The site considered here, on a START-like domain-containing protein from Bacteroidaceae, mixes acidic side chains with aromatic and aliphatic ones. A binder must cover the nonpolar surface while finding partners for the polar groups it takes away from water. The starting design is an arginine-rich, helical minibinder of 89 residues. All structures and outcomes below come from computation, and no affinity has been measured.

Target sequence: MESMKKKIRIEYPLNPASGSILWGAISTPSGLQRWFADNVSKINKTYTFKWGKTETRNAEILNQRTESFIRFHWIDDDPKTYFELKIHYNELTKDHLLEVTDFAIPGEEEDTRNLWNSQIEILRRICGV

Starting binder: SFRSMSESQLRREVRRLIRAFRRAIRRYRRRRGGRGSDLAFARLSRSFLRLFRRVQQKGLANLSASELEQIIFELQQIYRRFRRFLASQ

Modelled complex:
């Protein structure tokens, strides 16, 4: 599939009890399985995500820094694309921010944002962040 | 099952279901007055939006009759769950 995808960034204010809790939720199979996908498993650097009965996608980790960010590449997508979950902490306000970076097909930016919005709402409710 | 439907009829049905579902989601959000969504609604929205994205990425014209029938089945399942959710409100 040809893709002329555009980078998008979305910022979500969050209120986790600690950065560690948020990190566990966004970086581990058990954490991601609570909000991002219905089933998540990992072998080496490859994550397998499943939704419903028929959708499976594999992603590999491109880079990560503990309690900071994790960047994934969908193996079936254009090699230049990725999605990234990055934690920002403001020492002055004591606020956490989750920055999502993704790539959207032109014309589908709003649909991509709406999908992230629904996923982050599940994250907030289920993981207490 | 949609055994008697042509591929073009199946594609029209997929488009119809997607439009109806998007409209239903917008109506629900307006009724809630823009409040953050219920967990059940967020999960239903995720399920629908992922399926919609798969259709958009593959392209409706590139889906076989079998794939179209499967997508219709999945959309109907999600929509049934959505109607049940609305009835419980």
């Amino acid at each position: 599939m040809e893709s002329m995808k555009k980078k998008i960034r979305i910022e979500y204010p969050l209120n986790p009890a600690s950065g560690s809790i948020l990190w566990g939720a966004i970086s581990t199979p058990s954490g991601l399985q609570r909000w991002f996908a219905d089933n998540v498993s990992k072998i080496n650097k490859t994550y397998t995500f499943k939704w419903g009965k028929t959708e499976t996608r594999n992603a590999e980790i491109l880079n990560q820094r503990t309690e900071s960010f994790i960047r994934f590449h969908w193996i079936d997508d254009d090699p230049k694309t990725y999605f990234e979950l990055k934690i920002h902490y403001n020492e002055l306000t004591k606020d956490h921010l989750l920055e999502v970076t993704d790539f959207a097909i032109p014309g589908e930016e709003e649909d991509t944002r709406n999908l992230w919005n629904s996923q982050i709402e599940i994250l907030r409710r289920i993981c207490g962040v | 099952s949609f055994r008697s439907m042509s591929e073009s009829q199946l594609r029209r049905e997929v488009r119809r279901l997607i439009r109806a579902f998007r409209r239903a989601i917008r109506r629900y959000r307006r009724r809630r007055g823009g409040r953050g969504s219920d967990l059940a609604f967020a999960r239903l929205s995720r399920s629908f939006l992922r399926l919609f994205r798969r259709v958009q990425q593959k392209g409706l014209a590139n889906l076989s009759a079998s794939e179209l029938e499967q997508i219709i089945f999945e959309l109907q399942q999600i929509y049934r769950r959505f109607r049940r959710f609305l009835a419980s409100q």

Each round makes one mutation in the working design, the best binder up to that point, and is compared with it. Mutated positions always belong to the binder.

## Round 1: R46W

R46, on helix 2, forms a salt bridge with target D38, hydrogen-bonds to the backbone of target W35 and lies against target A37, Q119 and I122. Under R46W, predicted binding is far worse. No reliable pose emerges, probably because the rigid, neutral indole cannot reproduce arginine's charge pairing and reach.

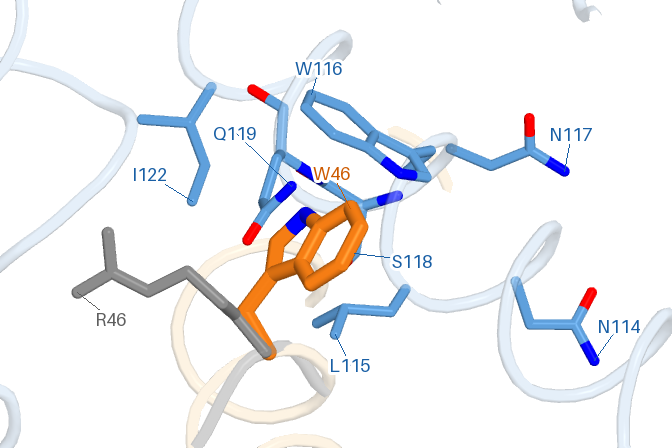
R46W overlaid on the earlier pose near target L115, Q119 and I122, with the old side chain gray, the new one orange and target residues blue. Each close-up shows one of several predicted models, with close polar atoms joined by dashes; the text counts only contacts that most of the models share.

## Round 2: E67K

E67, on helix 3, has no lasting contact with the target. Computationally, the binder carrying E67K binds better, and it becomes the working design. K67 has no lasting contact either, although binder R53 now meets target D111. Reversing the charge may suit this acidic site, but no direct interaction explains the gain.

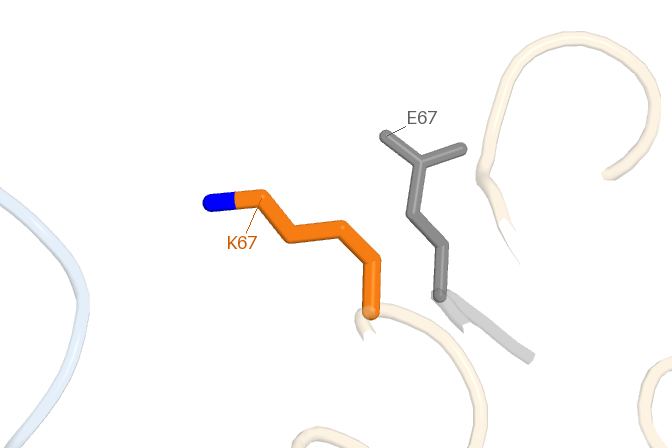
E67K, with no target residue near enough to draw.

## Round 3: R50K

R50, on helix 2, rests against target W51 and L115 and pairs with target E55, close to the like charge of target R57. R50K is predicted to weaken binding greatly. The complex has no dependable pose. Since lysine keeps the charge, the loss may reflect the missing flat guanidinium group, which offers more surface and more hydrogen-bond donors.

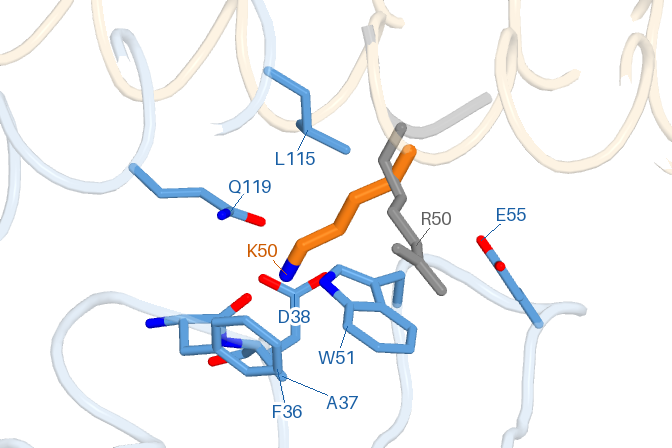
R50K overlaid on the earlier pose, with target W51, E55 and L115.

## Round 4: R46K

R46 still links target D38 with the backbone of target W35. R46K leaves the binder's predicted hold on the target far looser, and no convincing pose is found. With tryptophan also failing here, neither bulk nor charge appears sufficient. The position probably needs arginine's ability to bond in several directions at once.

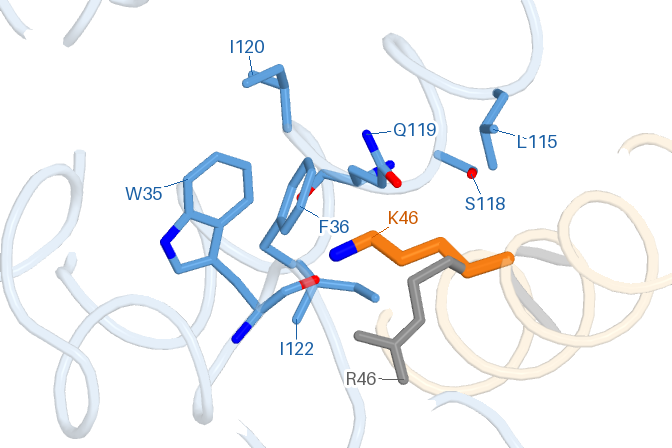
R46K overlaid on the earlier pose, with target W35, F36, Q119 and I122.

## Round 5: R50W

R50 pairs with target E55 and touches target W51 and L115. Under R50W, predicted binding is better, and the mutation joins E67K in the working design.

W50 gives up the salt bridge but nestles among target F36, W51, W74 and L115 and hydrogen-bonds to target Q119. A broad ring with a donor NH plausibly suits this aromatic pocket, and it removes a positive charge near target R57. Elsewhere, binder R29 gains target N114 and S118, while binder R53 loses target E108, D111 and T112.

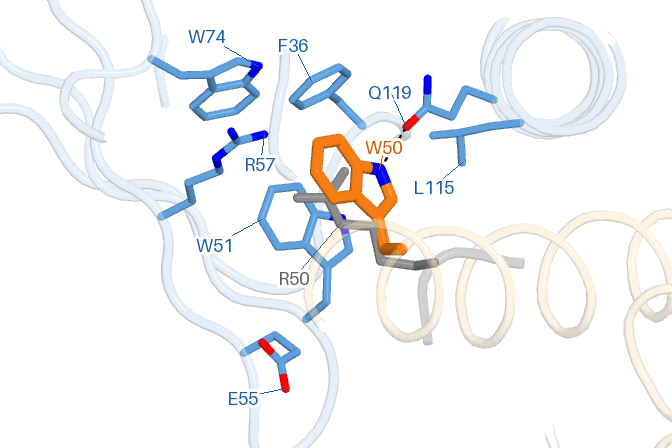
R50W with target F36, W51, W74, L115 and Q119.

## Round 6: F52V

F52, on helix 2, lies against target E108 and D111. The binder carrying F52V is computed to bind comparably to the working design, which is retained. V52 only grazes target D111, and binder R29 and K58 lose polar contacts. A phenyl ring beside acidic side chains apparently contributes little.

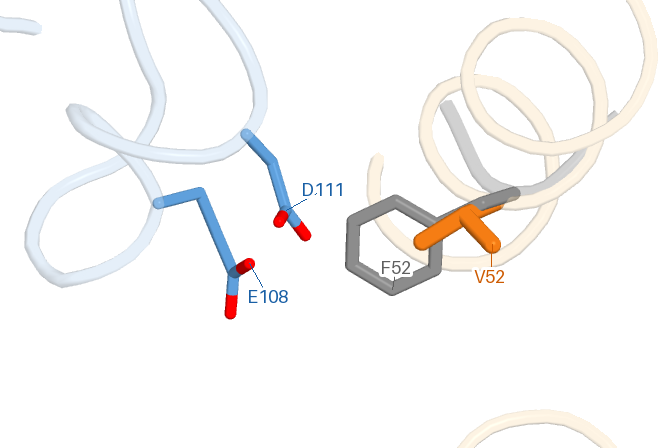
F52V with target E108 and D111.

## Round 7: R26M

R26, on helix 1, forms salt bridges with target E110 and D111. R26M leaves predicted binding essentially unchanged and is not adopted. M26 merely brushes those residues, while binder L39 gains contact with target I126. The salt bridges may be dispensable because binder R22 and R30 serve the same acidic patch.

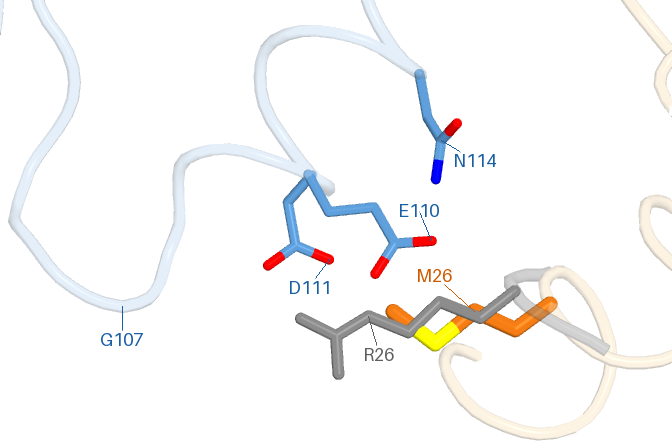
R26M with target E110 and D111.

## Round 8: I78L

I78, on helix 3, makes no persistent contact with the target. I78L leaves the predicted hold tighter, so the working design now carries E67K, R50W and I78L. L78 also stays clear of the target, and the contacts do not explain the gain. Leucine favors helices more than β-branched isoleucine does and might steady the binder's fold.

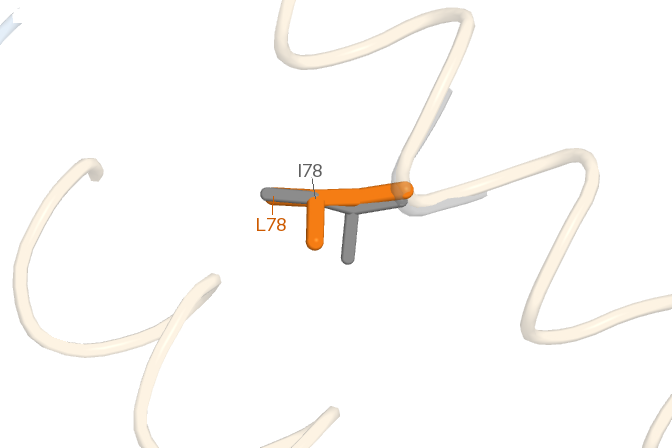
I78L, with no target residue within drawing range.

## Round 9: Q57R

Binder Q57, on helix 2, hydrogen-bonds to target R57 and the backbone of target D76. Under Q57R, predicted binding is worse. The new arginine forms salt bridges with target E55 and D76 but presses against target R57, and binder L51, R53 and R54 rearrange their contacts. Losing glutamine's hydrogen bonds and adding repulsion probably outweigh the new ion pairs.

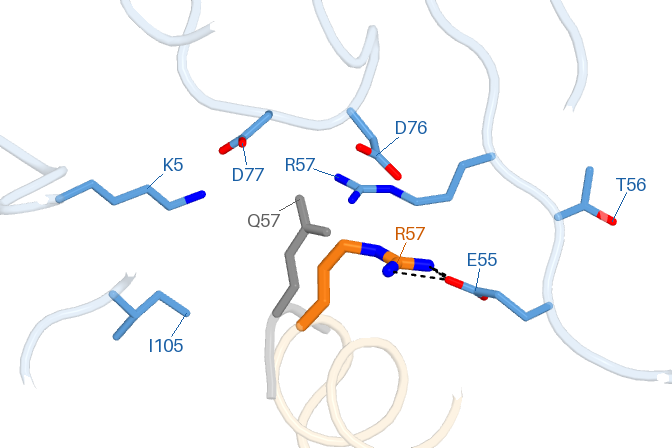
Q57R with target E55, R57 and D76.

## Round 10: F52Y

F52 sits against target E108 and D111. Computationally, the binder carrying F52Y binds about as well as the working design, which stays in place. Y52 keeps this packing and hydrogen-bonds to target E108, while binder S37 loses its backbone bond to target R125. The added bond may gain little because water already solvates glutamate well.

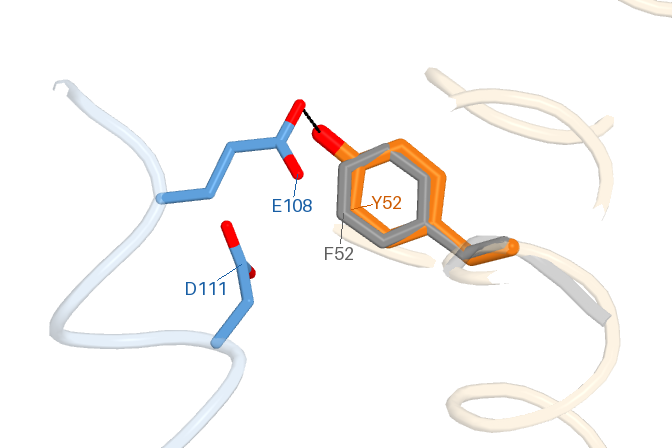
F52Y with target E108 and D111.

## Round 11: L49Y

L49, on helix 2, fits against target N114 and L115. L49Y sharply weakens predicted binding. Y49 retains only target L115 and the pose shifts, separating binder R26 and R30 from target E110 as binder R22 and R43 find new partners. The ring is probably too large for the space between the helices.

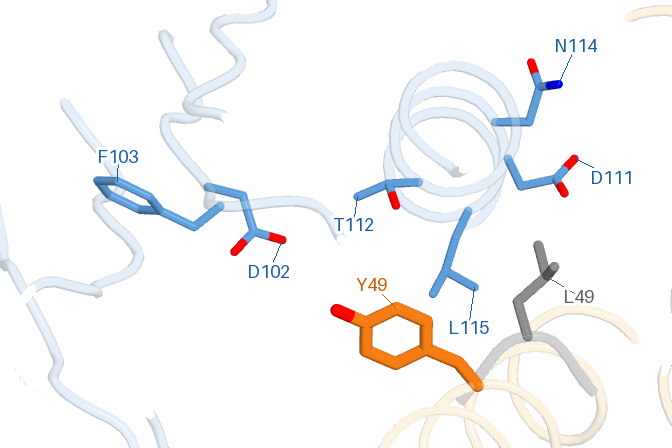
L49Y with target D111, N114 and L115.

## Round 12: S37P

S37, in the loop before helix 2, hydrogen-bonds through its backbone to target R125. S37P leaves the predicted hold much as it was and is not carried forward. P37 preserves the bond, which presumably uses the backbone carbonyl and so depends little on the side chain.

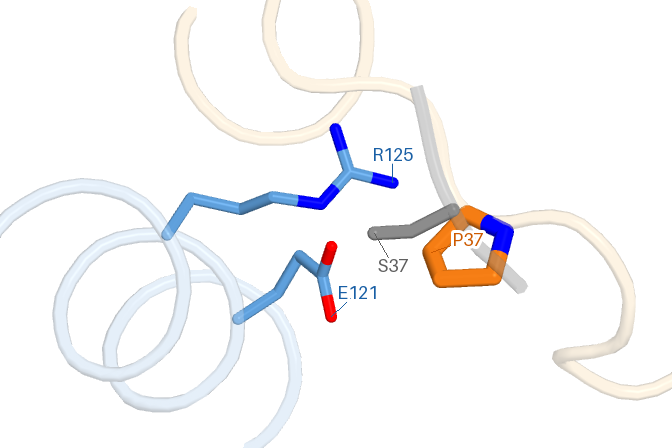
S37P with target E121 and R125.

## Round 13: R54H

R54, on helix 2, pairs with target E55 and D76, bonds to the backbone of target T56 and lies against target R57. Under R54H, predicted binding is about the same, and the working design stands. H54 touches only target E55, and binder R53, K58 and K67 also lose polar contacts. Relief of the repulsion with target R57 may offset these losses.

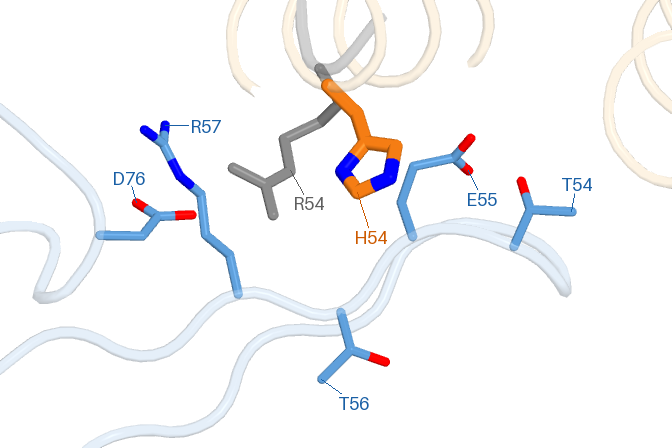
R54H with target E55, T56, R57 and D76.

## Round 14: L49I

L49 contacts N114 and L115 on the target helix. The binder carrying L49I is computed to bind less well than the working design. I49 touches the same residues, but binder R53, K58 and K67 lose polar contacts with the target. Isoleucine has leucine's volume and branches nearer the backbone, so shape seems to matter here as well as size.

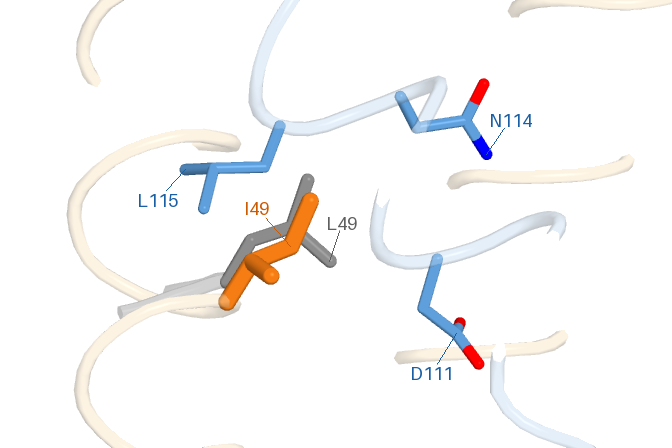
L49I with target D111, N114 and L115.

## Round 15: L39P

L39, near the start of helix 2, covers target I122 and R125. L39P is predicted to weaken binding greatly. P39 makes no stable contact, and binder K58 and K67 lose their salt bridges with target E55. Proline removes a hydrophobic contact and may also distort the helix, and this round cannot separate those effects.

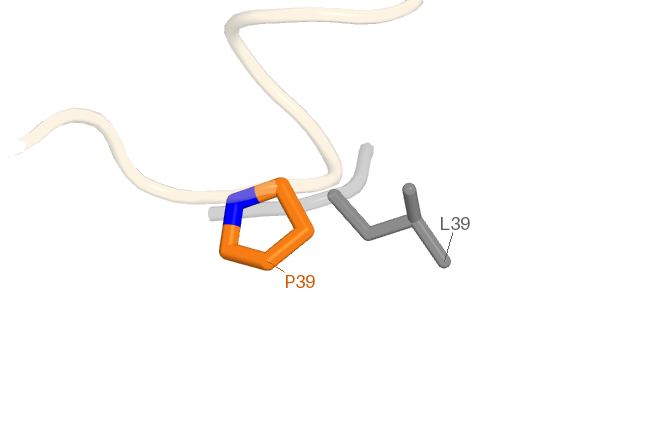
L39P with the earlier binder overlaid on the new pose and no target residue near enough to draw.

## Round 16: S45Q

S45, on helix 2, hydrogen-bonds to target S118. S45Q leaves the predicted hold far looser. Q45 still bonds to target S118 and also reaches target L115 and the backbone of target N114. However, the pose shifts, and binder R26 and R30 lose contacts with target E110 and D111. The longer side chain probably forces closely apposed helices out of register, a cost its extra contacts do not repay.

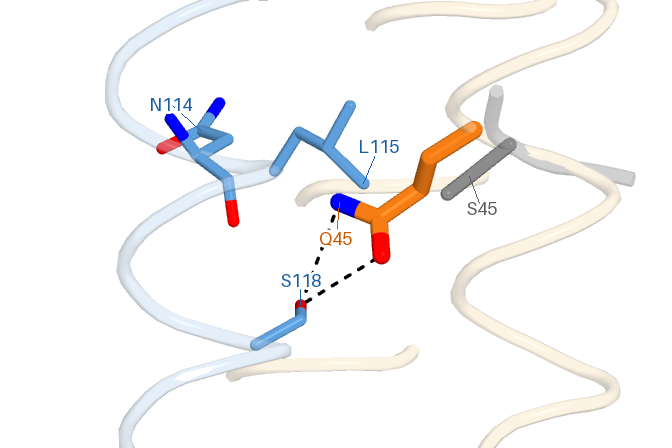
S45Q with target N114, L115 and S118, the earlier binder overlaid on the new pose.

## Round 17: L49R

L49 lies against target N114 and L115. Under L49R, predicted binding is far worse, and the complex has no trustworthy pose. A long, charged side chain is likely hard to accommodate against target L115. Together with tyrosine and isoleucine, this result suggests a snug nonpolar site matched to leucine.

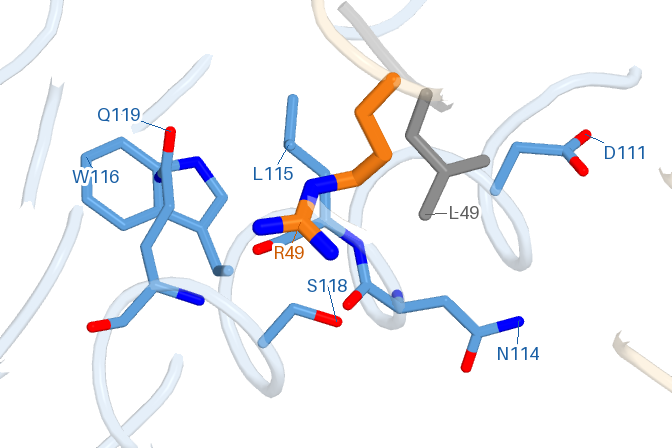
L49R overlaid on the earlier pose, with target D111, N114 and L115.

## Round 18: Q57V

Binder Q57 bridges target R57 and the backbone of target D76. Computationally, the binder carrying Q57V binds far less well than the working design. V57 has no consistent contact, and binder R26, R30 and R53 also lose interactions. Valine is short and lacks side-chain donors and acceptors. Since arginine also fares worse, the position appears to favor a neutral amide that can do both jobs.

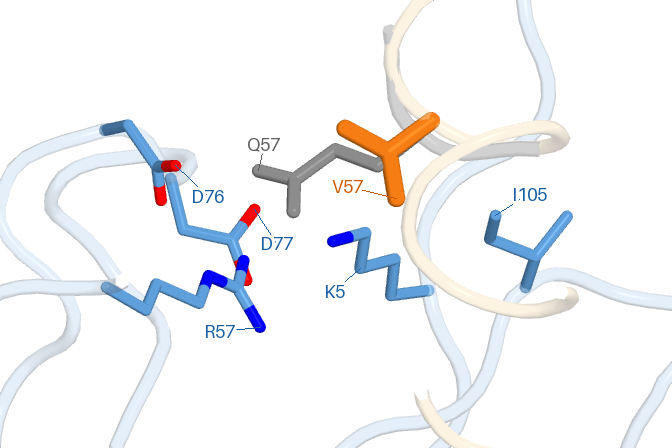
Q57V with target R57 and D76.

## Round 19: W50F

W50 sits among target F36, W51, W74 and L115 and hydrogen-bonds to target Q119. W50F greatly weakens predicted binding. The binder adopts a different pose, with F50 against target D38 and W51. Aromatic character alone is apparently insufficient. Like lysine, phenylalanine lacks the combination of a flat surface and a hydrogen-bond donor that arginine and tryptophan share.

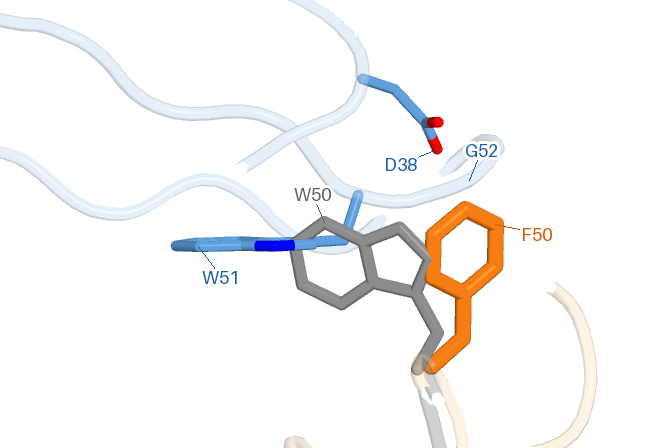
W50F with target D38, W51 and G52, the earlier binder overlaid on the new pose.

## The final design

The best design is the one from round 8, carrying E67K, R50W and I78L. It is predicted to bind far better than the starting design, with a confidently modelled interface. In this complex, binder K67 reaches target E55 and the backbone of target T54, contacts not seen when it was introduced.

Final binder: SFRSMSESQLRREVRRLIRAFRRAIRRYRRRRGGRGSDLAFARLSRSFLWLFRRVQQKGLANLSASKLEQIIFELQQLYRRFRRFLASQ

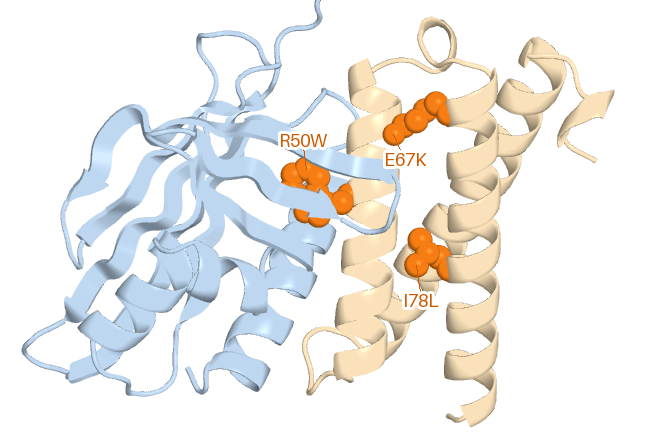
The final complex, with the target pale blue, the binder pale orange and side chains that differ from the start as orange spheres.

## What the target asks of a binder

The predictions favor an interface carried by helix 2. Binder position 46 calls for arginine to join target D38 and the backbone of target W35. Position 50 does best with tryptophan, which fills the pocket of target F36, W51, W74 and L115 and bonds to target Q119. Along the target helix, the preferred binder residues are leucine at 39, a small serine at 45 and leucine at 49. Glutamine at binder position 57 suits target R57 and the neighboring D76 backbone.

Binder positions 26, 37, 52 and 54 tolerate the substitutions tried, with no predicted gain. On helix 3, lysine at 67 and leucine at 78 are favored, possibly through indirect effects.

The predictions argue against lysine or tryptophan at binder position 46, lysine or phenylalanine at 50, proline at 39, added bulk at 45 or 49, β-branching at 49, and arginine or valine at 57. Extra hydrogen bonds and salt bridges do not by themselves improve predicted binding, especially when they displace helix 2 or bring like charges together.